# Side-chain changes in a nanobody against a HigA family antidote protein

A binder at this site had to cover exposed hydrophobic side chains while accommodating the charged groups beside them, chiefly glutamates and an arginine, across both helices and loops. The target was a HigA family addiction module antidote protein from Paracoccaceae, and the binder was a nanobody (VHH).

Target sequence: MLQTLNSPTITEALDPVHPGEVLAEEFLAPKGLSAAALARHIGVPANRVSEIVAGRRAITGDTALRLAAAFGTSAEFWMGLQMRWELAVAARRGVGEVGPL

Starting nanobody: QVKLQESGGGLVQPGESLTLSCAVSVRDGTVLEVGWYRQAPGKQREMVASILSRGSTRYLDSVKGRFTVSRDNTKNTVKLQMNSLKPEDTAIYYCNALVLRDGGAEDYWGQGTQVTVSS

Predicted complex (target, then binder):
Amino acid sequence: MLQTLNSPTITEALDPVHPGEVLAEEFLAPKGLSAAALARHIGVPANRVSEIVAGRRAITGDTALRLAAAFGTSAEFWMGLQMRWELAVAARRGVGEVGPL
Amino acid sequence: QVKLQESGGGLVQPGESLTLSCAVSVRDGTVLEVGWYRQAPGKQREMVASILSRGSTRYLDSVKGRFTVSRDNTKNTVKLQMNSLKPEDTAIYYCNALVLRDGGAEDYWGQGTQVTVSS
């Protein structure tokens, strides 16, 4: 994004919690577990978990299955958090006027 | 079963304060986040503040410094302290809980409470 001295104020928004923040705050922090340690445990590159925790990377089906195994949740829990966040972000942007067929 | 009950809305003058409360009752599940949303006439519902189960809080920029979300652990309530209220804060305020269950994450909503700041 190109910014100038006179750029308008970015429209403020507070999105629902990103699944990466849930992972960090509700799963990693209680166990004292780093993103790197989790990545080693579930067999993925370290940057995958760290980027998810930072909110820069989506949880995919593969990651959801691995997190479910590690933490004893369902994979649907992780995919649901991702879906919830994505739908909220998309709704804030809007899709124009789309009526039923 | 999840139940949310809001209270504390009302009519105030600019600069005054209100405290909203959300009583949160959850059987079979874990509350991950409680959020306060608001919806003004003709606008989309927007989150203004939230608190995660471990106490981390987040705020909409326009309310930061004026609104404080907190949890009363002894009463299973989440409060929104709203100070320095402005006419643009006029809205229906809703409590939302994000609940972890085996079938995934689900949102639950309260009925809403009206906050009106006279102009």
């Amino acid at each position: 994004m190109l910014q100038t001295l006179n750029s308008p104020t970015i429209t403020e928004a507070l999105d629902p919690v990103h699944p990466g923040e849930v992972l960090a705050e509700e799963f990693l922090a209680p166990k004292g577990l780093s993103a790197a340690a989790l990545a080693r445990h579930i067999g993925v590159p370290a940057n995958r978990v760290s980027e998810i925790v930072a909110g820069r990377r989506a949880i995919t089906g593969d990651t959801a299955l691995r997190l479910a195994a590690a933490f004893g949740t369902s994979a649907e829990f992780w995919m649901g958090l991702q879906m919830r966040w994505e739908l909220a972000v998309a709704a804030r942007r809007g899709v124009g006027e789309v009526g039923p067929l | 079963q999840v139940k949310l009950q809001e209270s504390g809305g009302g009519l105030v003058q600019p600069g005054e304060s209100l405290t909203l409360s959300c009583a949160v009752s959850v059987r079979d599940g874990t509350v991950l986040e409680v959020g306060w949303y608001r919806q003004a006439p003709g606008k989309q519902r927007e989150m203004v503040a939230s608190i995660l189960s471990r106490g981390s809080t987040r705020y909409l920029d326009s309310v930061k410094g004026r609104f404080t979300v907190s949890r009363d652990n002894t009463k299973n309530t989440v409060k929104l302290q709203m100070n320095s209220l402005k006419p643009e804060d006029t809205a229906i305020y809703y409590c939302n809980a994000l609940v972890l269950r085996d079938g995934g994450a689900e949102d639950y909503w309260g009925q809403g409470t009206q906050v009106t700041v006279s102009s």

All structures and binding outcomes described here were computed, not measured. Each variant was made from, and compared with, the best design at that point, termed the reference. Numbering is sequential along each chain and follows no antibody scheme. Target residues are labelled as such, and all others belong to the binder.

## 1. S56N

S56N was flagged as probably indistinguishable in binding from the starting design. In CDR2, serine had only grazed target E21, whereas the longer asparagine hydrogen-bonded to it. Such a bond may do little more than replace one to water. The change was not kept.

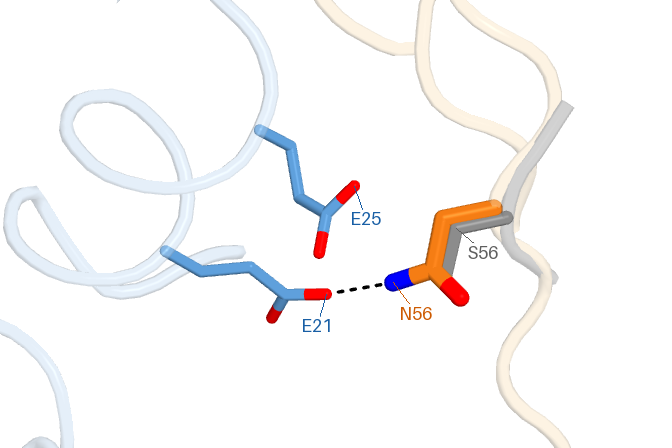
S56N beside target E21 and E25, with the old side chain gray, the new one orange and target residues blue. Only one of the repeated predictions is pictured each time, with dashes for its possible hydrogen bonds; the text follows the consensus of the predictions, so the two can differ.

## 2. R54N + A105M

With R54N + A105M, the nanobody was expected to bind far less tightly. R54 in CDR2 had hydrogen-bonded to the backbone of target E25 and lain against target E26 and P30, while A105 in CDR3 met target F77. The variant could not be placed reliably on the target, and this comparison did not separate the changes. The pair was discarded.

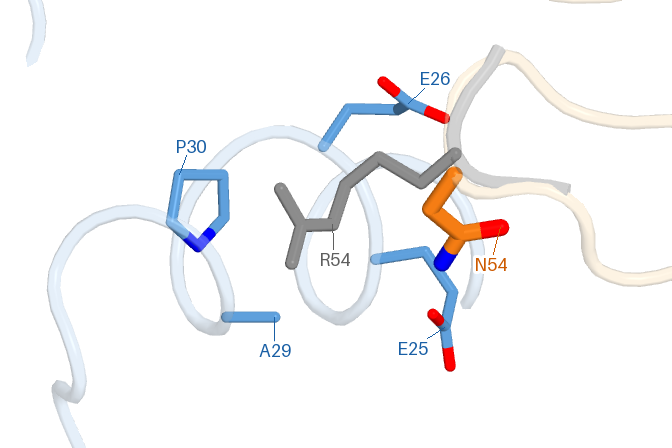
R54N superimposed on the reference pose, near target E25, E26, A29 and P30.

## 3. L52V

Once L52V was in the sequence, predicted affinity was lower. This CDR2 leucine had spanned target V17, E21 and E25, but valine reached only target V17. Neighbouring S53 and R54 also lost contacts with target E26, although E33 and M47 gained contacts elsewhere. The shorter side chain probably underfilled the space, and leucine was retained.

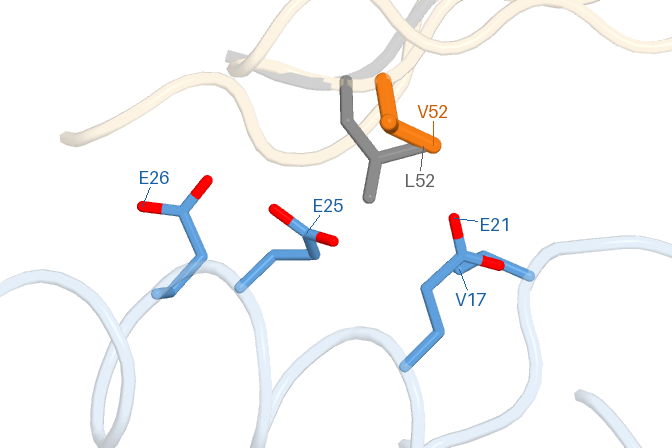
L52V with target V17, E21, E25 and E26.

## 4. D28F + G104N + A105M

For D28F + G104N + A105M, the prediction was better binding. In CDR3, M105 extended beyond alanine's contact with target F77 to reach target G80, L81 and R84. N104 hydrogen-bonded to target S74, which glycine had only brushed, and G103 gained a backbone-to-backbone bond with that residue. Position 28 in CDR1 made no persistent contact before or after.

Broader coverage by CDR3 plausibly outweighed the loss of contacts between R54 and target E26 and between L98 and target R84, but no single change could be credited. This variant became the reference.

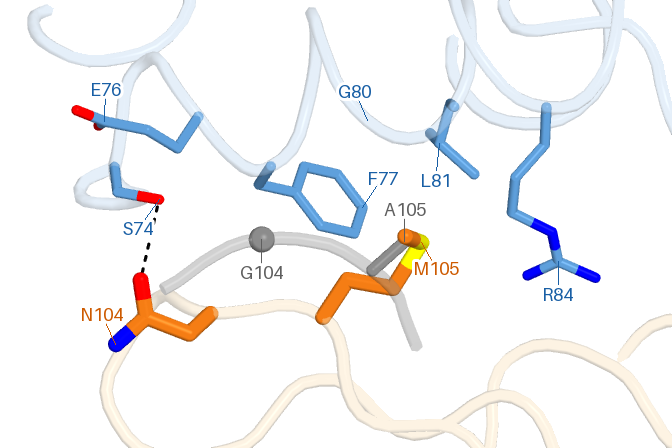
A105M and G104N with target S74, F77, G80, L81 and R84.

## 5. R54N

For the R54N variant, predicted binding deteriorated sharply. In the reference, arginine hydrogen-bonded to the backbone of target E25 and rested against target A29 and P30. Asparagine gave no dependable binding arrangement, probably because it lacks the reach and positive charge suited to this acidic helix. R54N could therefore have accounted for the result of variant 2, and it was rejected.

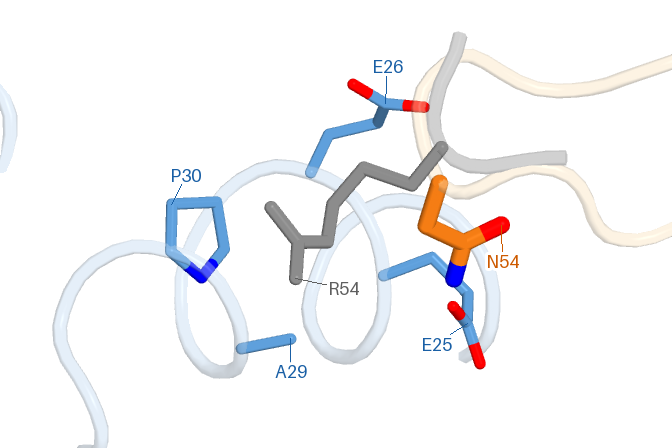
R54N overlaid on the reference pose, with target E25, E26, A29 and P30.

## 6. E33Y

E33Y was flagged as probably binding more loosely than the reference. Both side chains at this CDR1 position touched target V17, but with tyrosine the binder shifted and R58 gained a salt bridge to target E21. The bulky ring may not have fitted the original arrangement. Glutamate was retained.

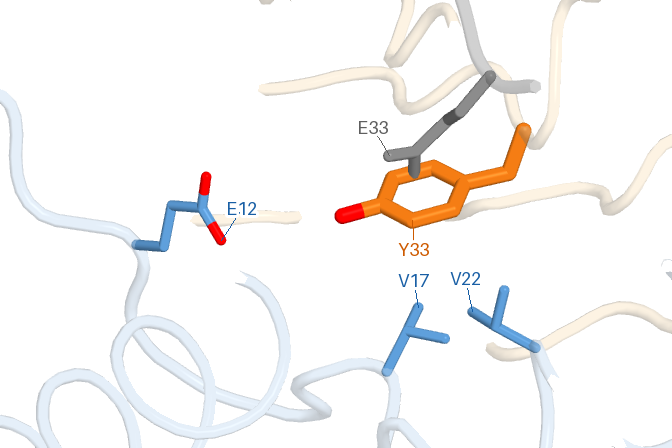
E33Y with target E12, V17 and V22.

## 7. R54V + R58W

With R54V + R58W, much weaker binding was expected. R58 in CDR2 had lain along target L14 and V17 and hydrogen-bonded to the backbone of target D15, as R54 did to that of target E25. No reliable complex emerged. Removing both arginines from an acidic surface was a plausible cause, although their shares were unresolved. Neither change was kept.

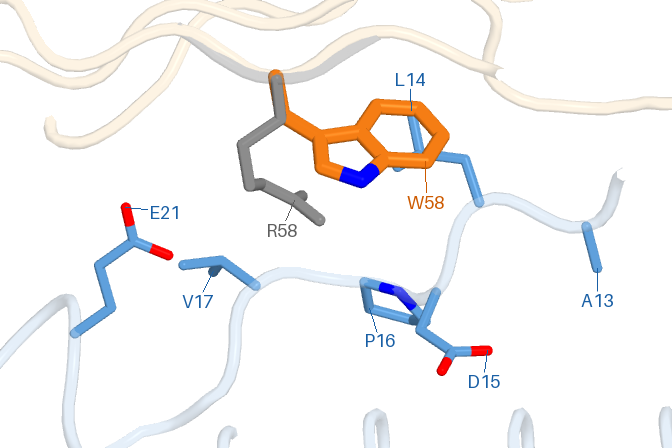
R58W superimposed on the reference pose, near target L14, D15, P16 and V17.

## 8. L100M

Once L100M was introduced, computed affinity was much higher. At this CDR3 position, methionine contacted target F27 and F77, just as leucine had. Elsewhere, E33 gained a salt bridge to target R84 and a hydrogen bond to the backbone of target V17, and framework M47 reached target P16. S56 lost a bond to target E21, and M105 its contact with target R84.

The flexible, unbranched thioether may have fitted the aromatic rings more closely and let the wider interface settle. This variant became the reference.

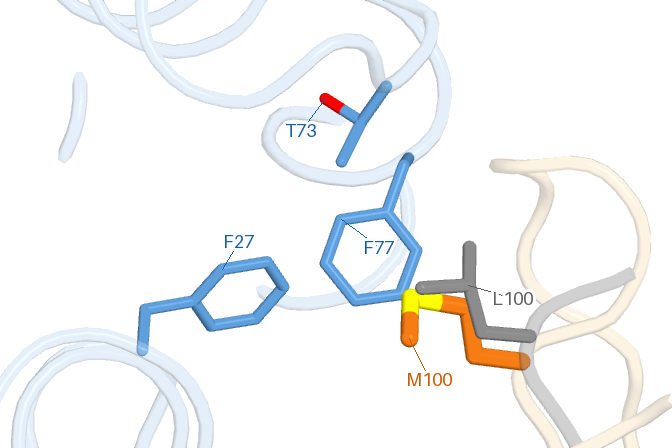
L100M with target F27, T73 and F77.

## 9. M100L + M105A

For M100L + M105A, the prediction was far worse binding. Both positions still touched target F77, but position 100 lost target F27, and position 105 lost target G80 and L81. Hydrogen bonds from E33 to target V17 and from N96 to target R84 also disappeared. Undoing L100M probably contributed, while alanine's share could not be isolated. Both methionines were retained.

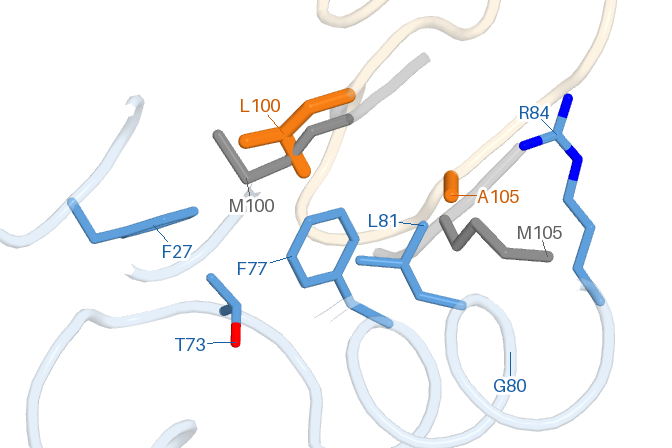
M105A and M100L with target F27, F77, G80 and L81.

## 10. S53D + D107E

For the S53D + D107E variant, modelled binding improved. In CDR2, S53 had hydrogen-bonded to target E26; aspartate instead lay against it, bringing like charges together. In CDR3, E107 preserved the salt bridge to target R84, and E33 elsewhere gained contact with target P16.

These contacts did not readily explain the gain, since neighbouring carboxylates usually repel. The longer glutamate may have improved the salt bridge geometry, but this was not tested alone. Both changes entered the reference.

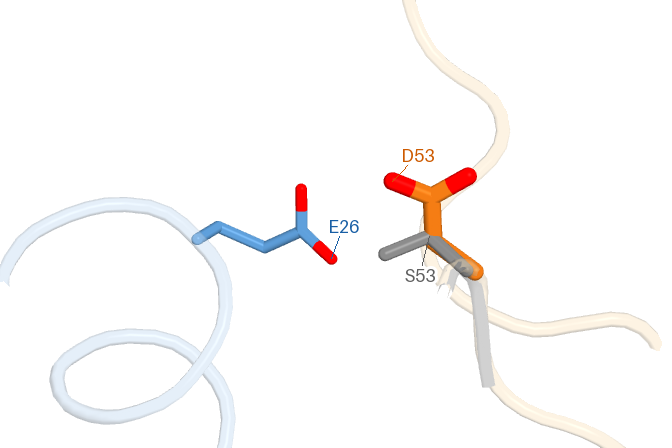
S53D beside target E26.

## 11. M105Y

M105Y was flagged as probably binding about as well as the reference. Tyrosine covered target F77, G80 and L81, as methionine had, and also reached target R84. The helix face apparently had room for a ring but offered little reward for the extra contact. Methionine was retained.

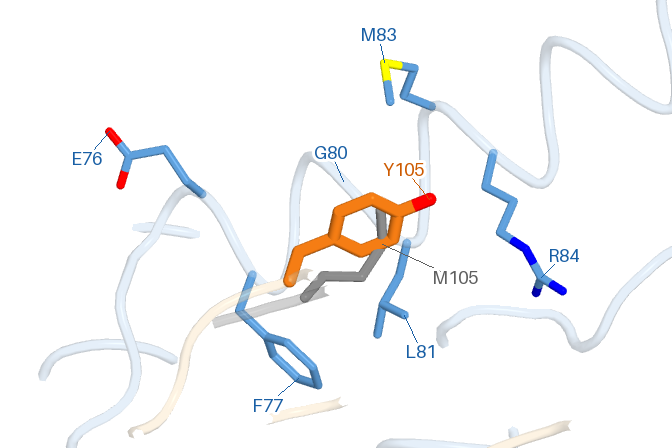
M105Y with target F77, G80, L81 and R84.

## 12. L98Y

With L98Y, the nanobody was expected to bind much less tightly. Either residue at this CDR3 position contacted target L81 and R84. However, E33 lost its contact with target P16 and its bond to the backbone of target V17, and D53 parted from target E26, although R54 gained contacts nearby. The larger ring may have displaced other parts of the interface. The change was rejected.

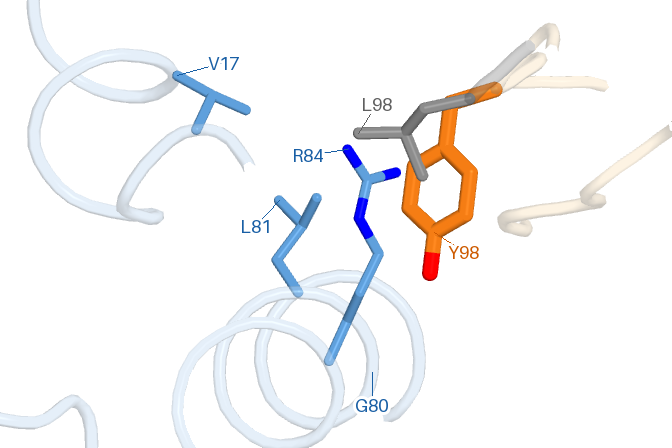
L98Y with target V17, G80, L81 and R84.

## 13. L52I + G103L

Once L52I + G103L was in place, predicted affinity was far lower. L52 had rested on target V17 and E21, and the G103 backbone had hydrogen-bonded to target S74. The variant's position on the target was uncertain. Branching close to the backbone at position 52, or lost glycine flexibility in CDR3, could have been responsible. Neither change was kept.

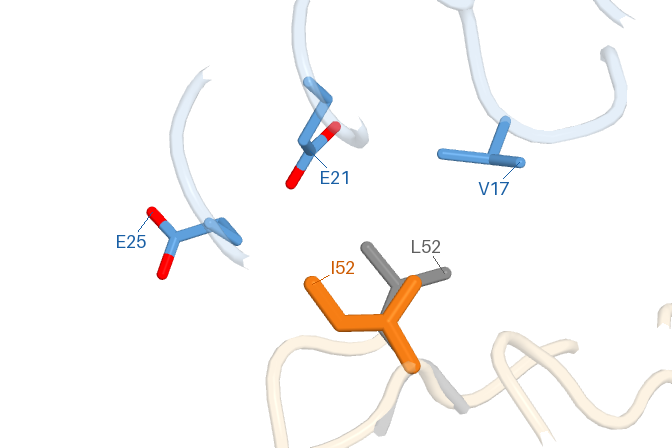
L52I overlaid on the reference pose, with target V17, E21 and E25.

## 14. L52T + N96V

For L52T + N96V, the prediction was much worse binding. Threonine replaced the leucine facing target V17 and E21 with a shorter, more polar group, while valine removed the CDR3 amide that had hydrogen-bonded to target R84. No trustworthy complex was obtained, and either loss could have mattered. The reference was unchanged.

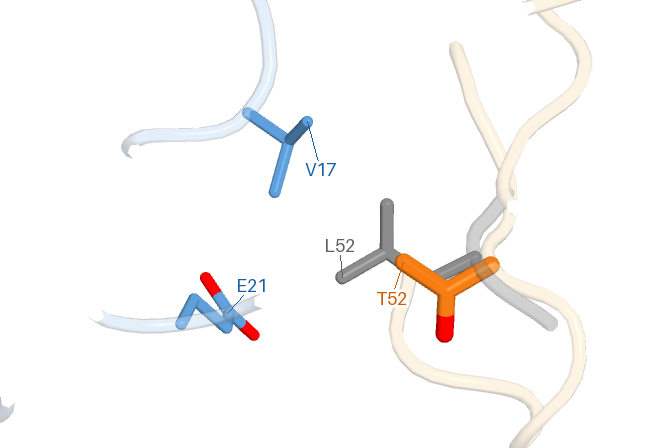
L52T superimposed on the reference pose, near target V17 and E21.

## 15. M105F

For the M105F variant, predicted binding remained about the same. Phenylalanine kept methionine's contacts with target F77, G80 and L81 and added target R84, as tyrosine had. This suggested that coverage of the helix mattered more than which of these side chains supplied it. The change was not adopted.

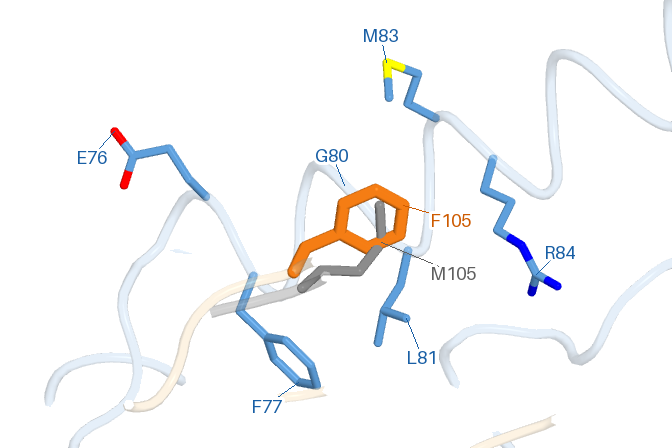
M105F with target F77, G80, L81 and R84.

## 16. D53S + M105A

D53S + M105A was flagged as probably a looser binder. Serine regained its hydrogen bond to target E26, while alanine touched target F77 and L81 but not target G80. E33 also lost target P16. Reduced helix coverage was a plausible cost, although an effect of position 53 could not be excluded. Neither change was kept.

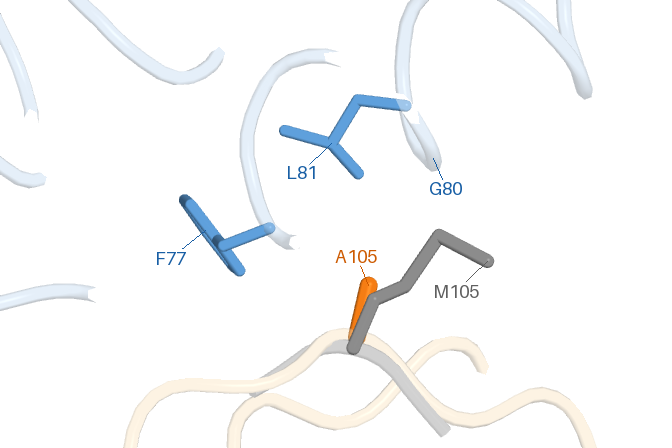
M105A with target F77, G80 and L81.

## 17. D53S + N104D + M105Y

With D53S + N104D + M105Y, weaker binding was expected. S53 hydrogen-bonded to target E26, D104 maintained the bond to target S74, and Y105 kept methionine's contacts while bonding to the backbone of target G80. E33 lost target P16, but the contacts gave no clear explanation.

Because M105Y alone had been neutral, D53S, the added negative charge at position 104, or the combination seemed the likelier cause. The variant was discarded.

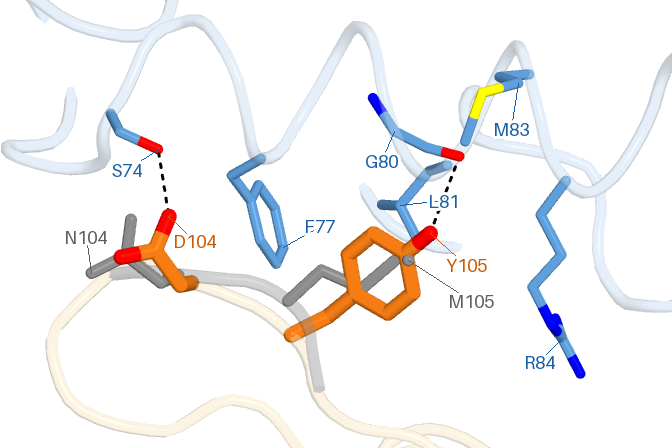
M105Y and N104D with target S74, F77, G80 and L81.

## 18. L32W

Once L32W was introduced, computed affinity fell steeply. This CDR1 leucine had sat against target E26 and F77, and with tryptophan the binder could not be positioned with confidence. The indole was probably too large for that space. Leucine was retained.

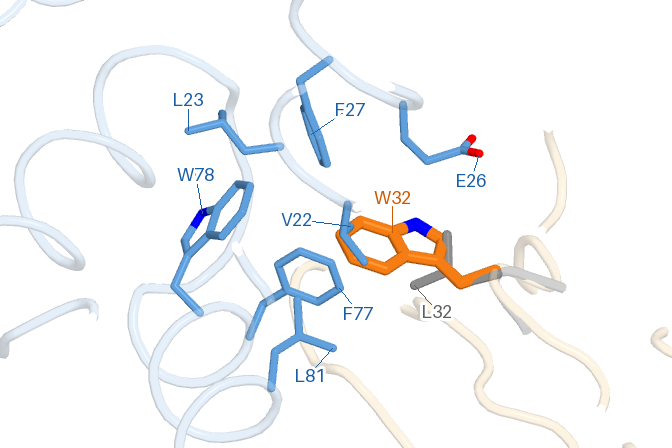
L32W overlaid on the reference pose, among target V22, E26, F27 and F77.

## 19. T30K + M105I

For T30K + M105I, the prediction was worse binding. In CDR1, lysine formed a salt bridge with target E26, which threonine had scarcely reached. Isoleucine kept target F77 and L81 but lost target G80, and E33 lost target P16. The branched side chain may have covered the helix less well, although the changes were not separated. Neither was kept.

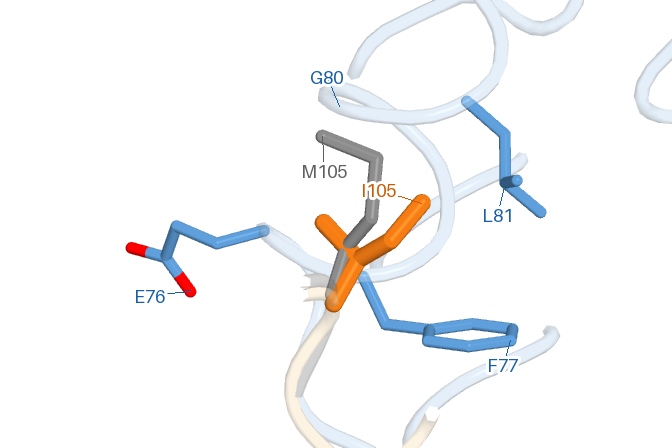
M105I with target E76, F77, G80 and L81.

## The resulting design and what the target favors

The best design overall was variant 10, which carried D28F + S53D + L100M + G104N + A105M + D107E. It was predicted to bind far better than the starting nanobody, and its interface was modelled with confidence.

Final nanobody: QVKLQESGGGLVQPGESLTLSCAVSVRFGTVLEVGWYRQAPGKQREMVASILDRGSTRYLDSVKGRFTVSRDNTKNTVKLQMNSLKPEDTAIYYCNALVMRDGNMEEYWGQGTQVTVSS

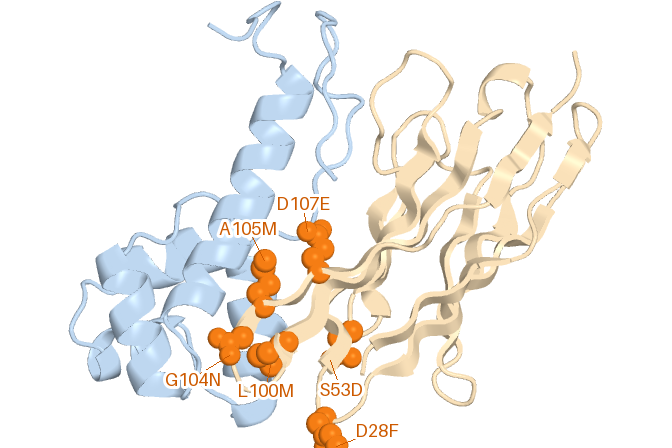
The whole final complex, with the target pale blue, the binder pale orange and side chains that differ from the start as orange spheres.

The predictions favored well-fitted hydrophobic side chains over target F27, F77, G80 and L81. Methionine at position 100 gave the only gain traced to a single change. Position 105 accepted methionine, phenylalanine or tyrosine about equally, whereas alanine and isoleucine, introduced only alongside other changes, accompanied weaker predicted binding. Leucine was preferred at positions 32, 52 and 98.

Around these residues, the favored design kept arginine at position 54, which in the final complex formed a salt bridge with target E25. E33, N96 and E107 engaged target R84, while G103 and N104 hydrogen-bonded to target S74. R58 and framework residues M47, L60 and D61 covered the target loop from E12 to P16. F28, D53, N104 and E107 arrived in groups, so their individual value remained unknown.

The predictions argued against large aromatic rings at positions 32, 33 and 98, against shortening R54, and against β-branched residues at position 52, although only valine was tested there alone. They also gave little reason to add a hydrogen bond or salt bridge at the edge of the site for its own sake, favoring instead side chains that fitted the hydrophobic surface while preserving the main polar contacts.